Biochemist: The target is nitric oxide synthase from Burkholderiales: MSTPSKLLILVGTMTNTAEYVAQAIEMDCADLVSSIEVRLMDGLGIQVFEEDALYVICTSTYGAGDVPDNARHLYESLASEPKYLGSVRYGVIALGDSVYPQTFCNGGLRFDERLADLGAVRIGEVFRHDASAGTEPEVVCTAWAREWLAFALNATT

The starting nanobody is: QVQLQESGGGLVQAGGSLRLSCAASGRTSGISMMGWYRQAPGKERELVATILSVGMIIYADSVRGRFTIARDNAKNTVYLQMNSLNPEDTAVYYCNAQRIRRGSAGLDQYWGQGTQVTVSS

Structure prediction before any mutation:
């Protein structure tokens, strides 16, 4: 049995929205997997990807399309201390605002690019949530995550 | 309690196109995933493309850029547009639908009978 028993949601956020999204996912999806952990990216390095888990990168976009401050150490470690991540399976929830189309969701997209360069395998497409859409991110991201997780648990074997 | 009916298969020359469709009937409420798998002789069944009710799309690497999946949730129908076909795409294509169970990681799965796609050189 190679099905992971854990979902690890790594959170990059400046204003707590991504953390609230991750917490809503943890509560709604608890019936699908043995454990779900929400972990803020503060101080993390590339070694976080050594755990036996499915990963979700849940991050906002800050400034001119940058990763949030609490995500910077992890993001930079993917370039400065690279290792092969071929066994890593992940999804991305990228928060952004289409009012800024040049940088829309770039925080999550930057993480996706670096993980893919290291051999990690994204399950599905990057999920983008638009702050200008008038929808609640917790509701829409949780609906996406539930279907994503069910798919990912059955696809990783 | 879900029946899947495929259509659109057949014989086509390399470089050609086909469009598959699959209509779900029966107890279709709550179907979360619909898509296509294929099985060539002597090979294991493999995912081709799937689309979730939330709009997430997944393609096998071998078909990305050539195949397009679309879903009409109101009609519980999924379509696969297959362009730039080559002989390696020859297989029986099966429609698949999945419903997420509450209280477990399990899925209820439903399969069509399959439709043959043959790509000649």
């Amino acid at each position: 049995m190679s099905t992971p028993s854990k979902l690890l949601i790594l959170v990059g956020t400046m204003t707590n929205t991504a953390e609230y999204v991750a917490q809503a996912i943890e509560m709604d999806c608890a019936d699908l997997v043995s454990s779900i952990e929400v972990r803020l990216m503060d101080g993390l390095g590339i070694q976080v990807f050594e755990e036996d888990a499915l990963y979700v990168i849940c991050t906002s976009t800050y400034g001119a399309g940058d990763v949030p401050d609490n995500a910077r150490h992890l993001y930079e470690s993917l370039a400065s201390e690279p290792k092969y991540l071929g066994s890593v399976r992940y999804g991305v929830i990228a928060l952004g605002d289409s009012v800024y189309p040049q940088t829309f969701c770039n925080g999550g997209l930057r993480f996706d690019e670096r993980l893919a360069d290291l051999g990690a395998v994204r399950i599905g497409e990057v999920f983008r949530h638009d702050a200008s859409a008038g929808t609640e991110p917790e509701v829409v991201c949780t609906a996406w995550a539930r279907e994503w997780l069910a798919f990912a648990l059955n696809a990783t074997t | 309690q879900v029946q899947l009916q495929e259509s659109g298969g057949g014989l086509v020359q390399a470089g050609g196109s086909l469009r598959l469709s699959c209509a779900a009937s029966g107890r279709t409420s709550g179907i979360s995933m619909m898509g296509w798998y294929r099985q060539a002789p002597g090979k294991e069944r493999e995912l081709v493309a799937t689309i979730l009710s939330v709009g997430m799309i997944i393609y096998a690497d071998s078909v990305r850029g050539r195949f397009t999946i679309a879903r009409d949730n109101a009609k519980n129908t999924v379509y696969l547009q297959m362009n730039s076909l080559n002989p390696e795409d020859t297989a029986v294509y099966y429609c698949n639908a999945q419903r997420i169970r509450r209280g477990s990681a399990g899925l209820d799965q439903y399969w069509g009978q399959g439709t043959q796609v043959t790509v000649s050189s």

Structural biologist: Every structure and binding verdict here is a prediction from a modelled interface, not a measurement.

Biochemist: Numbering sequentially along each chain, do the binder substitutions V54W, R102A and L107K cost us any binding?

Structural biologist: Yes, predicted binding falls sharply, so the starting design remains the incumbent. Its V54 rests against target A143, W144 and E147, R102 against target R146, and L107 against target N154. Tryptophan may be too bulky, but the mutant has no reliable pose to confirm that.

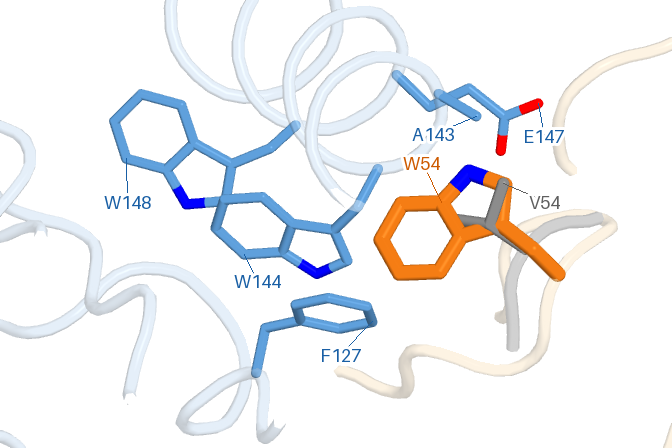
V54W laid onto the earlier pose, with the old side chain gray, the new one orange, and target residues including A143, W144 and E147 blue. Here and below, any dashes link polar atoms that lie close in one sampled model; the description keeps to bonds found in a majority of the models.

Biochemist: Is the M56S, I57G, I58F mutant a better binder than the incumbent?

Structural biologist: Yes, it is predicted to be far better, and becomes the incumbent. In CDR2, F58 keeps isoleucine's contacts with target G124 and F151 and adds I123 and W148. G57 forms a backbone hydrogen bond with target E125, while S56 gives up methionine's packing. An aromatic ring plausibly suits this aromatic patch, though no substitution can take sole credit.

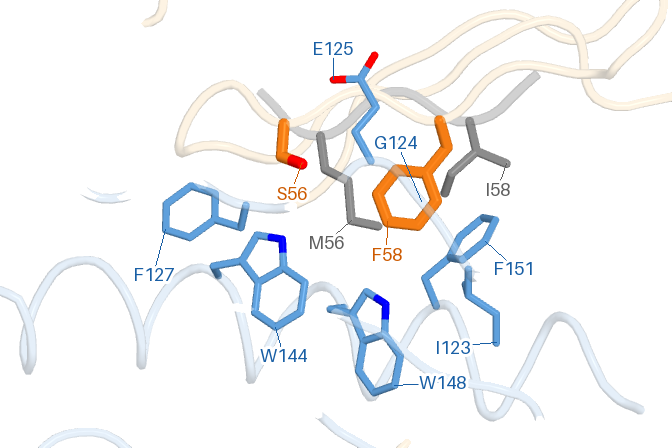
I58F and M56S beside target G124, W144, W148 and F151.

Biochemist: Do S56Q, Y59F and S104D leave affinity intact?

Structural biologist: Predicted affinity actually increases, and all three carry forward. The longer Q56 lies against target E125 and F127, hydrogen-bonding to W144 and the V126 backbone. That may outweigh the lost backbone bonds from binder positions 57 and 104 to target E125 and D31. F59, like the tyrosine, only grazes target E125.

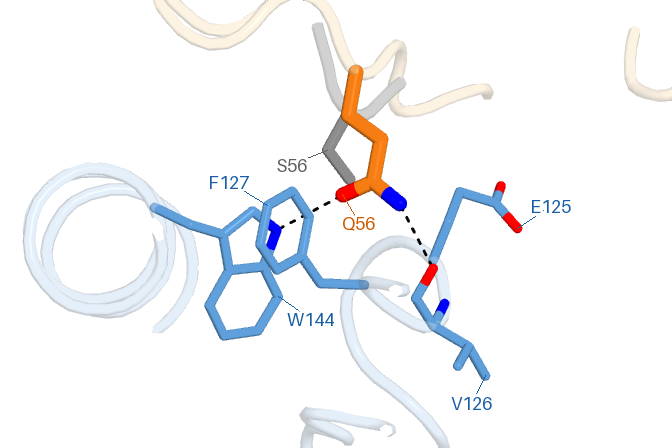
S56Q among target E125, V126, F127 and W144.

Biochemist: Would F58L, F59N and I100Q make binding worse or better?

Structural biologist: Much worse, by prediction, with no dependable pose. The binder loses the F58 ring, and I100, which lies along target R146, E147 and A150, turns polar. Either change could undermine packing.

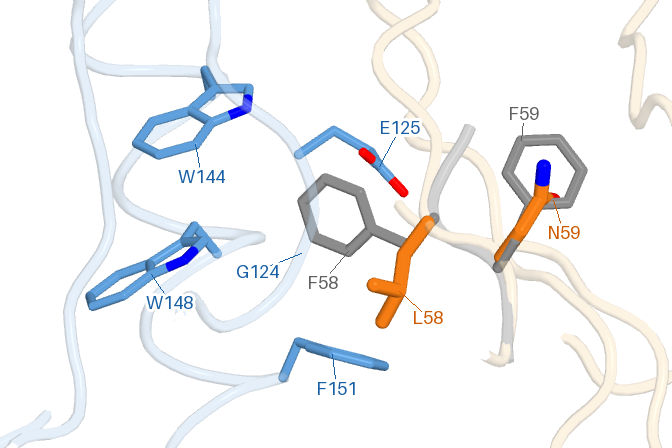
F58L and F59N laid onto the earlier pose, near target E125, W148 and F151.

Biochemist: Is combining S32T, G57Y and A105M harmful or helpful?

Structural biologist: Very harmful, the model suggests. These small binder residues sit by target E147, E125 and L32, respectively. Larger ones might crowd the interface, but the mutant cannot be placed with confidence.

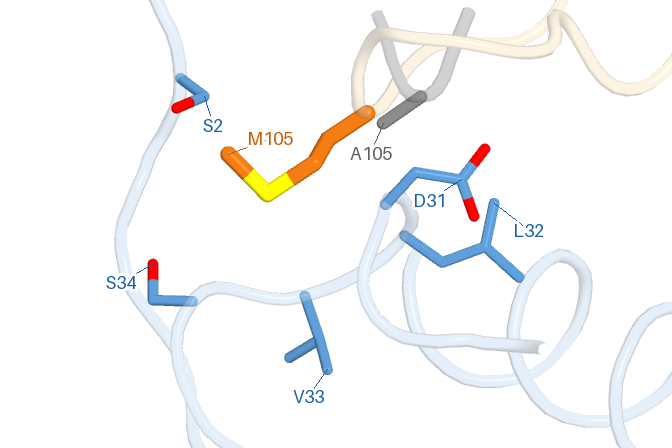
A105M near target D31, L32 and V33.

Biochemist: Do G57A, F58M and I100L cost us anything?

Structural biologist: Yes, a great deal of predicted binding. A57 and L100 keep their predecessors' contacts, but M58 holds only target G124 and F151, losing E125, W144 and W148. A flexible chain seems a poor substitute for the broad ring.

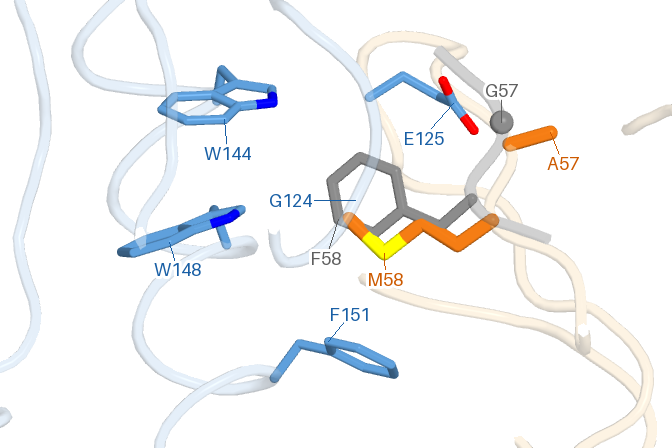
F58M and G57A beside target E125, W148 and F151.

Biochemist: Does the L52M, F58S, G103S mutant bind better than the incumbent?

Structural biologist: No, it is predicted to be poorer. S58 hydrogen-bonds to target E125 but abandons the aromatic patch, and S103 loses glycine's backbone bond to target D31. M52 adds contact with target W148, perhaps cushioning the loss.

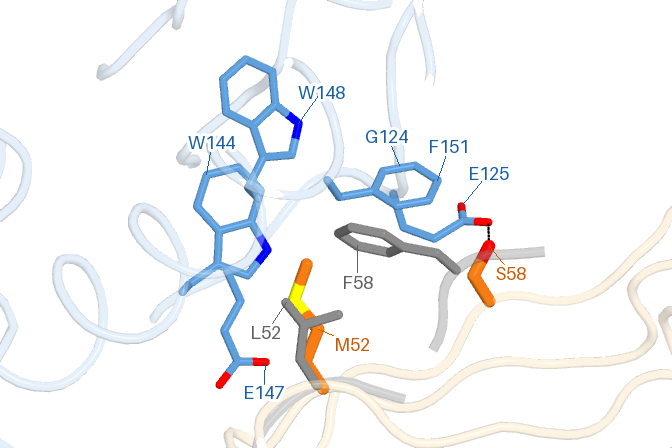
F58S and L52M beside target E125, W144 and W148.

Biochemist: Is affinity intact after S53D, F58A and A105F?

Structural biologist: No, computed affinity drops steeply. S53 hydrogen-bonds to target E147, which would probably repel aspartate, and alanine removes the F58 ring. The binder adopts a different pose, with D53 pairing with target R128, A58 by target D130, and F105 against target L109 and R110.

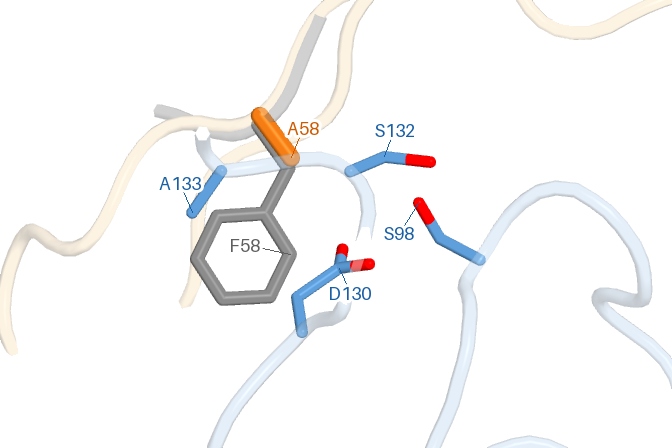
F58A near target D130, S132 and A133, with the old binder laid onto the new pose.

Biochemist: Hypothetically, would L52G, F58L and R102L worsen binding or improve it?

Structural biologist: Worsen it greatly, in the model. G52 gives up packing against target W144 and E147, and L58 misses target W144 and W148. L102 forfeits arginine's salt bridge and hydrogen bond to target D28. Binder M33, L47 and T50 also lose their hold on target F151.

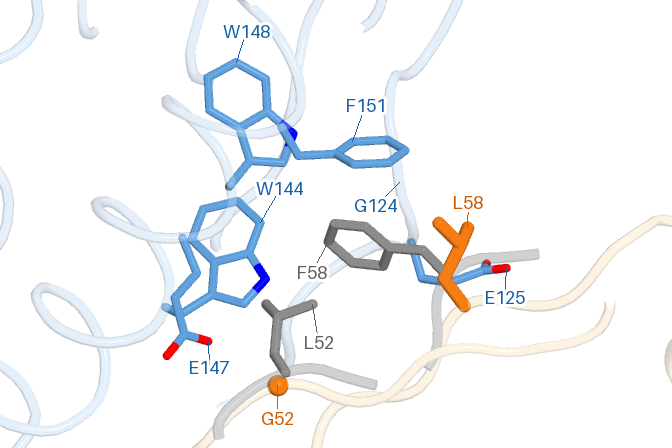
F58L and L52G beside target W144, E147 and F151.

Biochemist: Are Q56D, F58M and I100L harmful or helpful?

Structural biologist: Strongly harmful, by prediction. D56 keeps the hydrogen bond to target W144 but loses glutamine's other contacts, and brings negative charge to an acidic neighbourhood. M58 again misses both target tryptophans, while L100 retains isoleucine's partners.

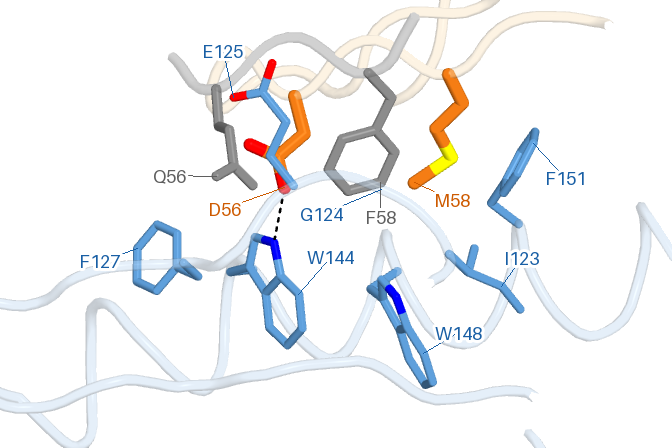
F58M and Q56D beside target E125, F127, W144 and W148.

Biochemist: Is there a cost to S32H, R101Q and L107N?

Structural biologist: Yes, a large predicted one. H32 still meets target E147, Q101 keeps the backbone bond to target R146, and N107 loosens contact with target N154. Other contacts come and go, without clearly explaining so large a drop.

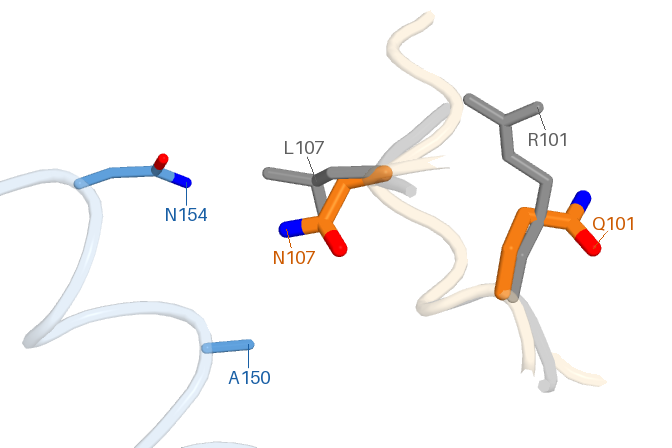
R101Q and L107N with target A150 and N154.

Biochemist: Do S32T, F59R and G103Y make a better binder?

Structural biologist: No, a far poorer one is predicted. The backbone of G103 bonds to target D31, and tyrosine might disturb that part of CDR3. Without a trustworthy pose, this is conjecture.

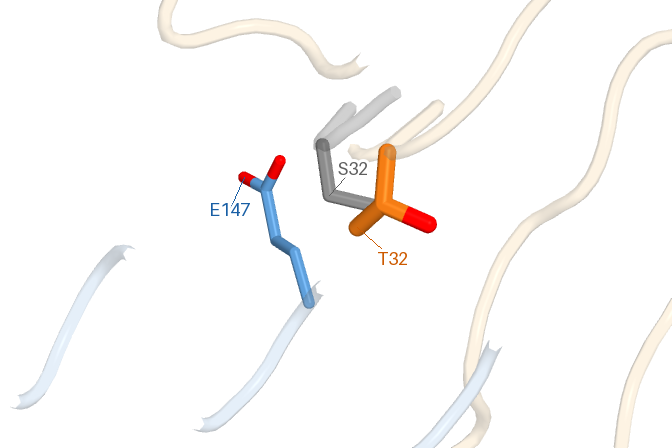
S32T beside target E147.

Biochemist: Do L52N, R101K and A105G preserve affinity?

Structural biologist: No, expected affinity plunges, and no convincing pose emerges. In the incumbent, L52 leans on target W144 and E147, and A105 on target L32. A polar amide and a missing methyl group could weaken that packing.

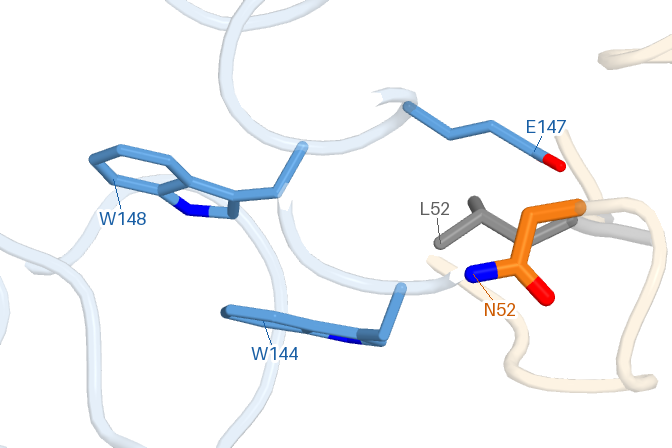
L52N laid onto the earlier pose, near target W144, E147 and W148.

Biochemist: Would binding be worse or better with L52K, Q56F and G57Q?

Structural biologist: Far worse, as modelled. Lysine puts a charge where leucine meets target W144, and phenylalanine cannot make glutamine's side-chain hydrogen bonds. Both are only possible causes, since the pose is uncertain.

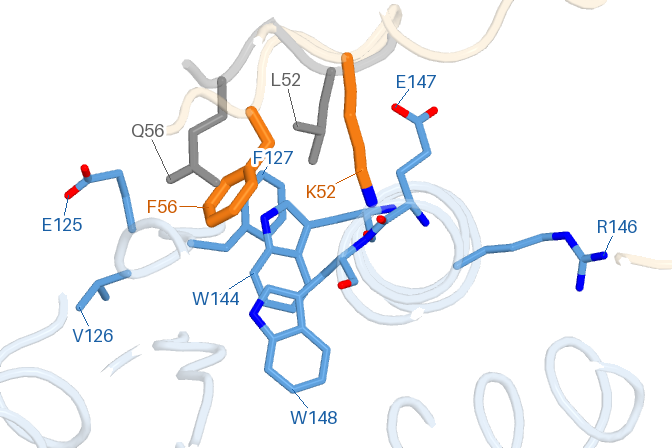
L52K and Q56F laid onto the earlier pose, near target V126, W144 and E147.

Biochemist: Do S32L, G57R and F59L harm or help?

Structural biologist: They harm predicted binding badly, leaving no settled pose. Bulkier residues at binder positions 32 and 57 may fit poorly beside target E147 and E125, though neither change is isolated.

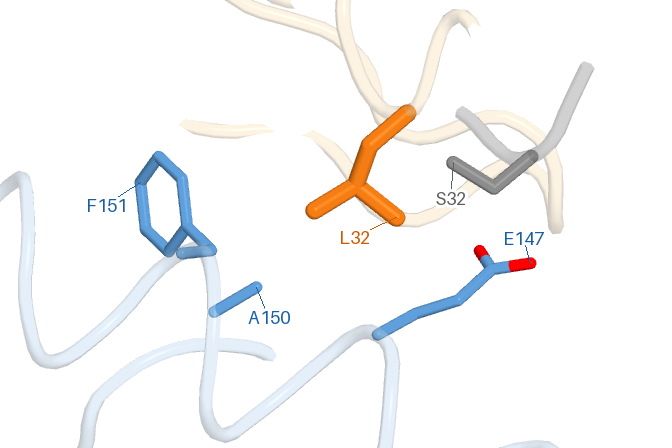
S32L near target E147, A150 and F151.

Biochemist: Do we lose binding with V54M, Q56I and R102Y?

Structural biologist: Yes, the predicted loss is severe. Isoleucine cannot reproduce the hydrogen bonds of Q56, nor tyrosine the salt bridge to target D28, and methionine may crowd target A143 and W144. The placement is too doubtful to tell which matters.

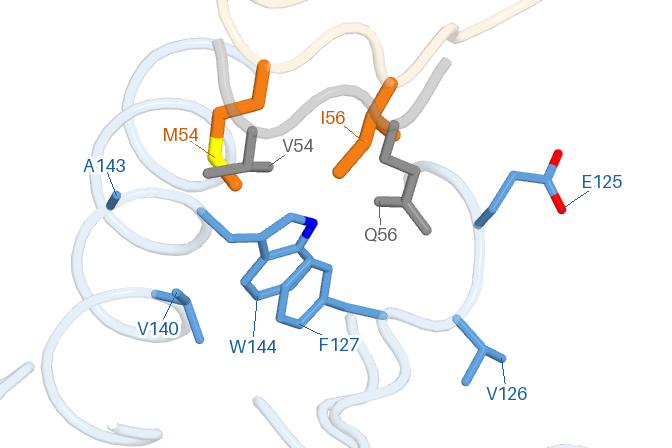
V54M and Q56I near target F127, A143 and W144.

Biochemist: Does the F58N, F59Y, R102S mutant beat the incumbent?

Structural biologist: No, it is computed to bind far more weakly. N58 retains only target E125, and Y59 makes no lasting contact. S102 hydrogen-bonds to target D31 but gives up the D28 salt bridge. Binder L47 and T50 also leave target F151, suggesting wider loosening around the aromatic patch.

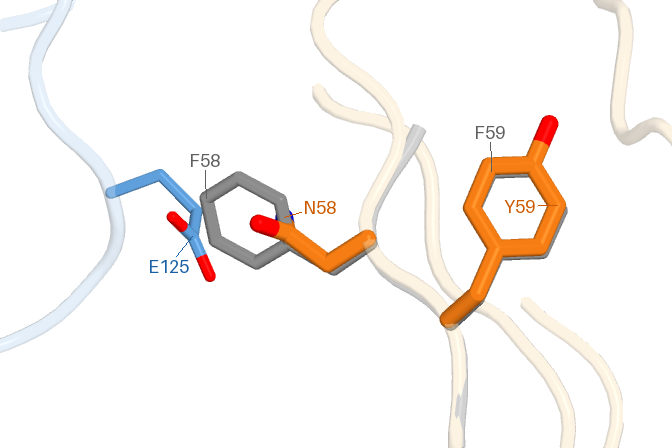
F58N and F59Y near target E125, with the old binder laid onto the new pose.

Biochemist: Which design comes out best overall?

Structural biologist: The third mutant, which differs from the start by M56Q, I57G, I58F, Y59F and S104D and is predicted to bind far better, with a confidently modelled interface: QVQLQESGGGLVQAGGSLRLSCAASGRTSGISMMGWYRQAPGKERELVATILSVGQGFFADSVRGRFTIARDNAKNTVYLQMNSLNPEDTAVYYCNAQRIRRGDAGLDQYWGQGTQVTVSS

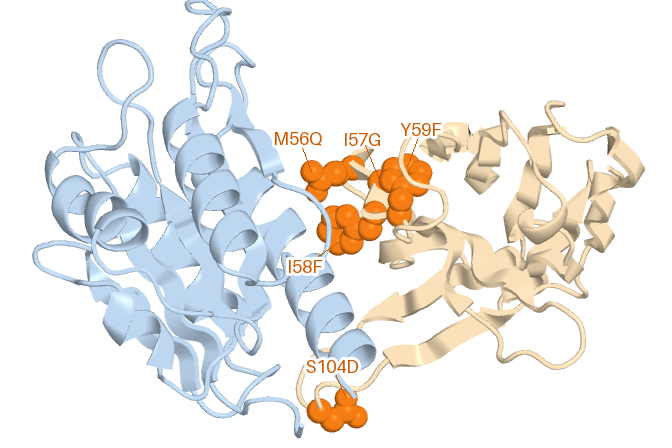
The final complex, with the target pale blue, the binder pale orange, and side chains that differ from the start as orange spheres.

Biochemist: What does this target want from a binder?

Structural biologist: Because substitutions come in groups, preferences at single positions are inferences. The predictions favor phenylalanine at binder position 58, covering target W144, W148 and F151, supported by packing from binder M33, L47, T50, L52 and V54. They favor a long, neutral hydrogen-bonding side chain at 56, and small residues at 32 and 57.

Along the target helix, they favor keeping serine at 53 to bond with target E147, and hydrophobic residues at 100 and 107. Arginine at 102 and glycine at 103 engage the target's acidic D28 and D31.

The predictions argue most consistently against replacing F58: every mutant that does so fares worse, whether the replacement is polar or hydrophobic. They also discourage acids at binder positions 53 and 56, polar residues or glycine at 52, and giving up R102.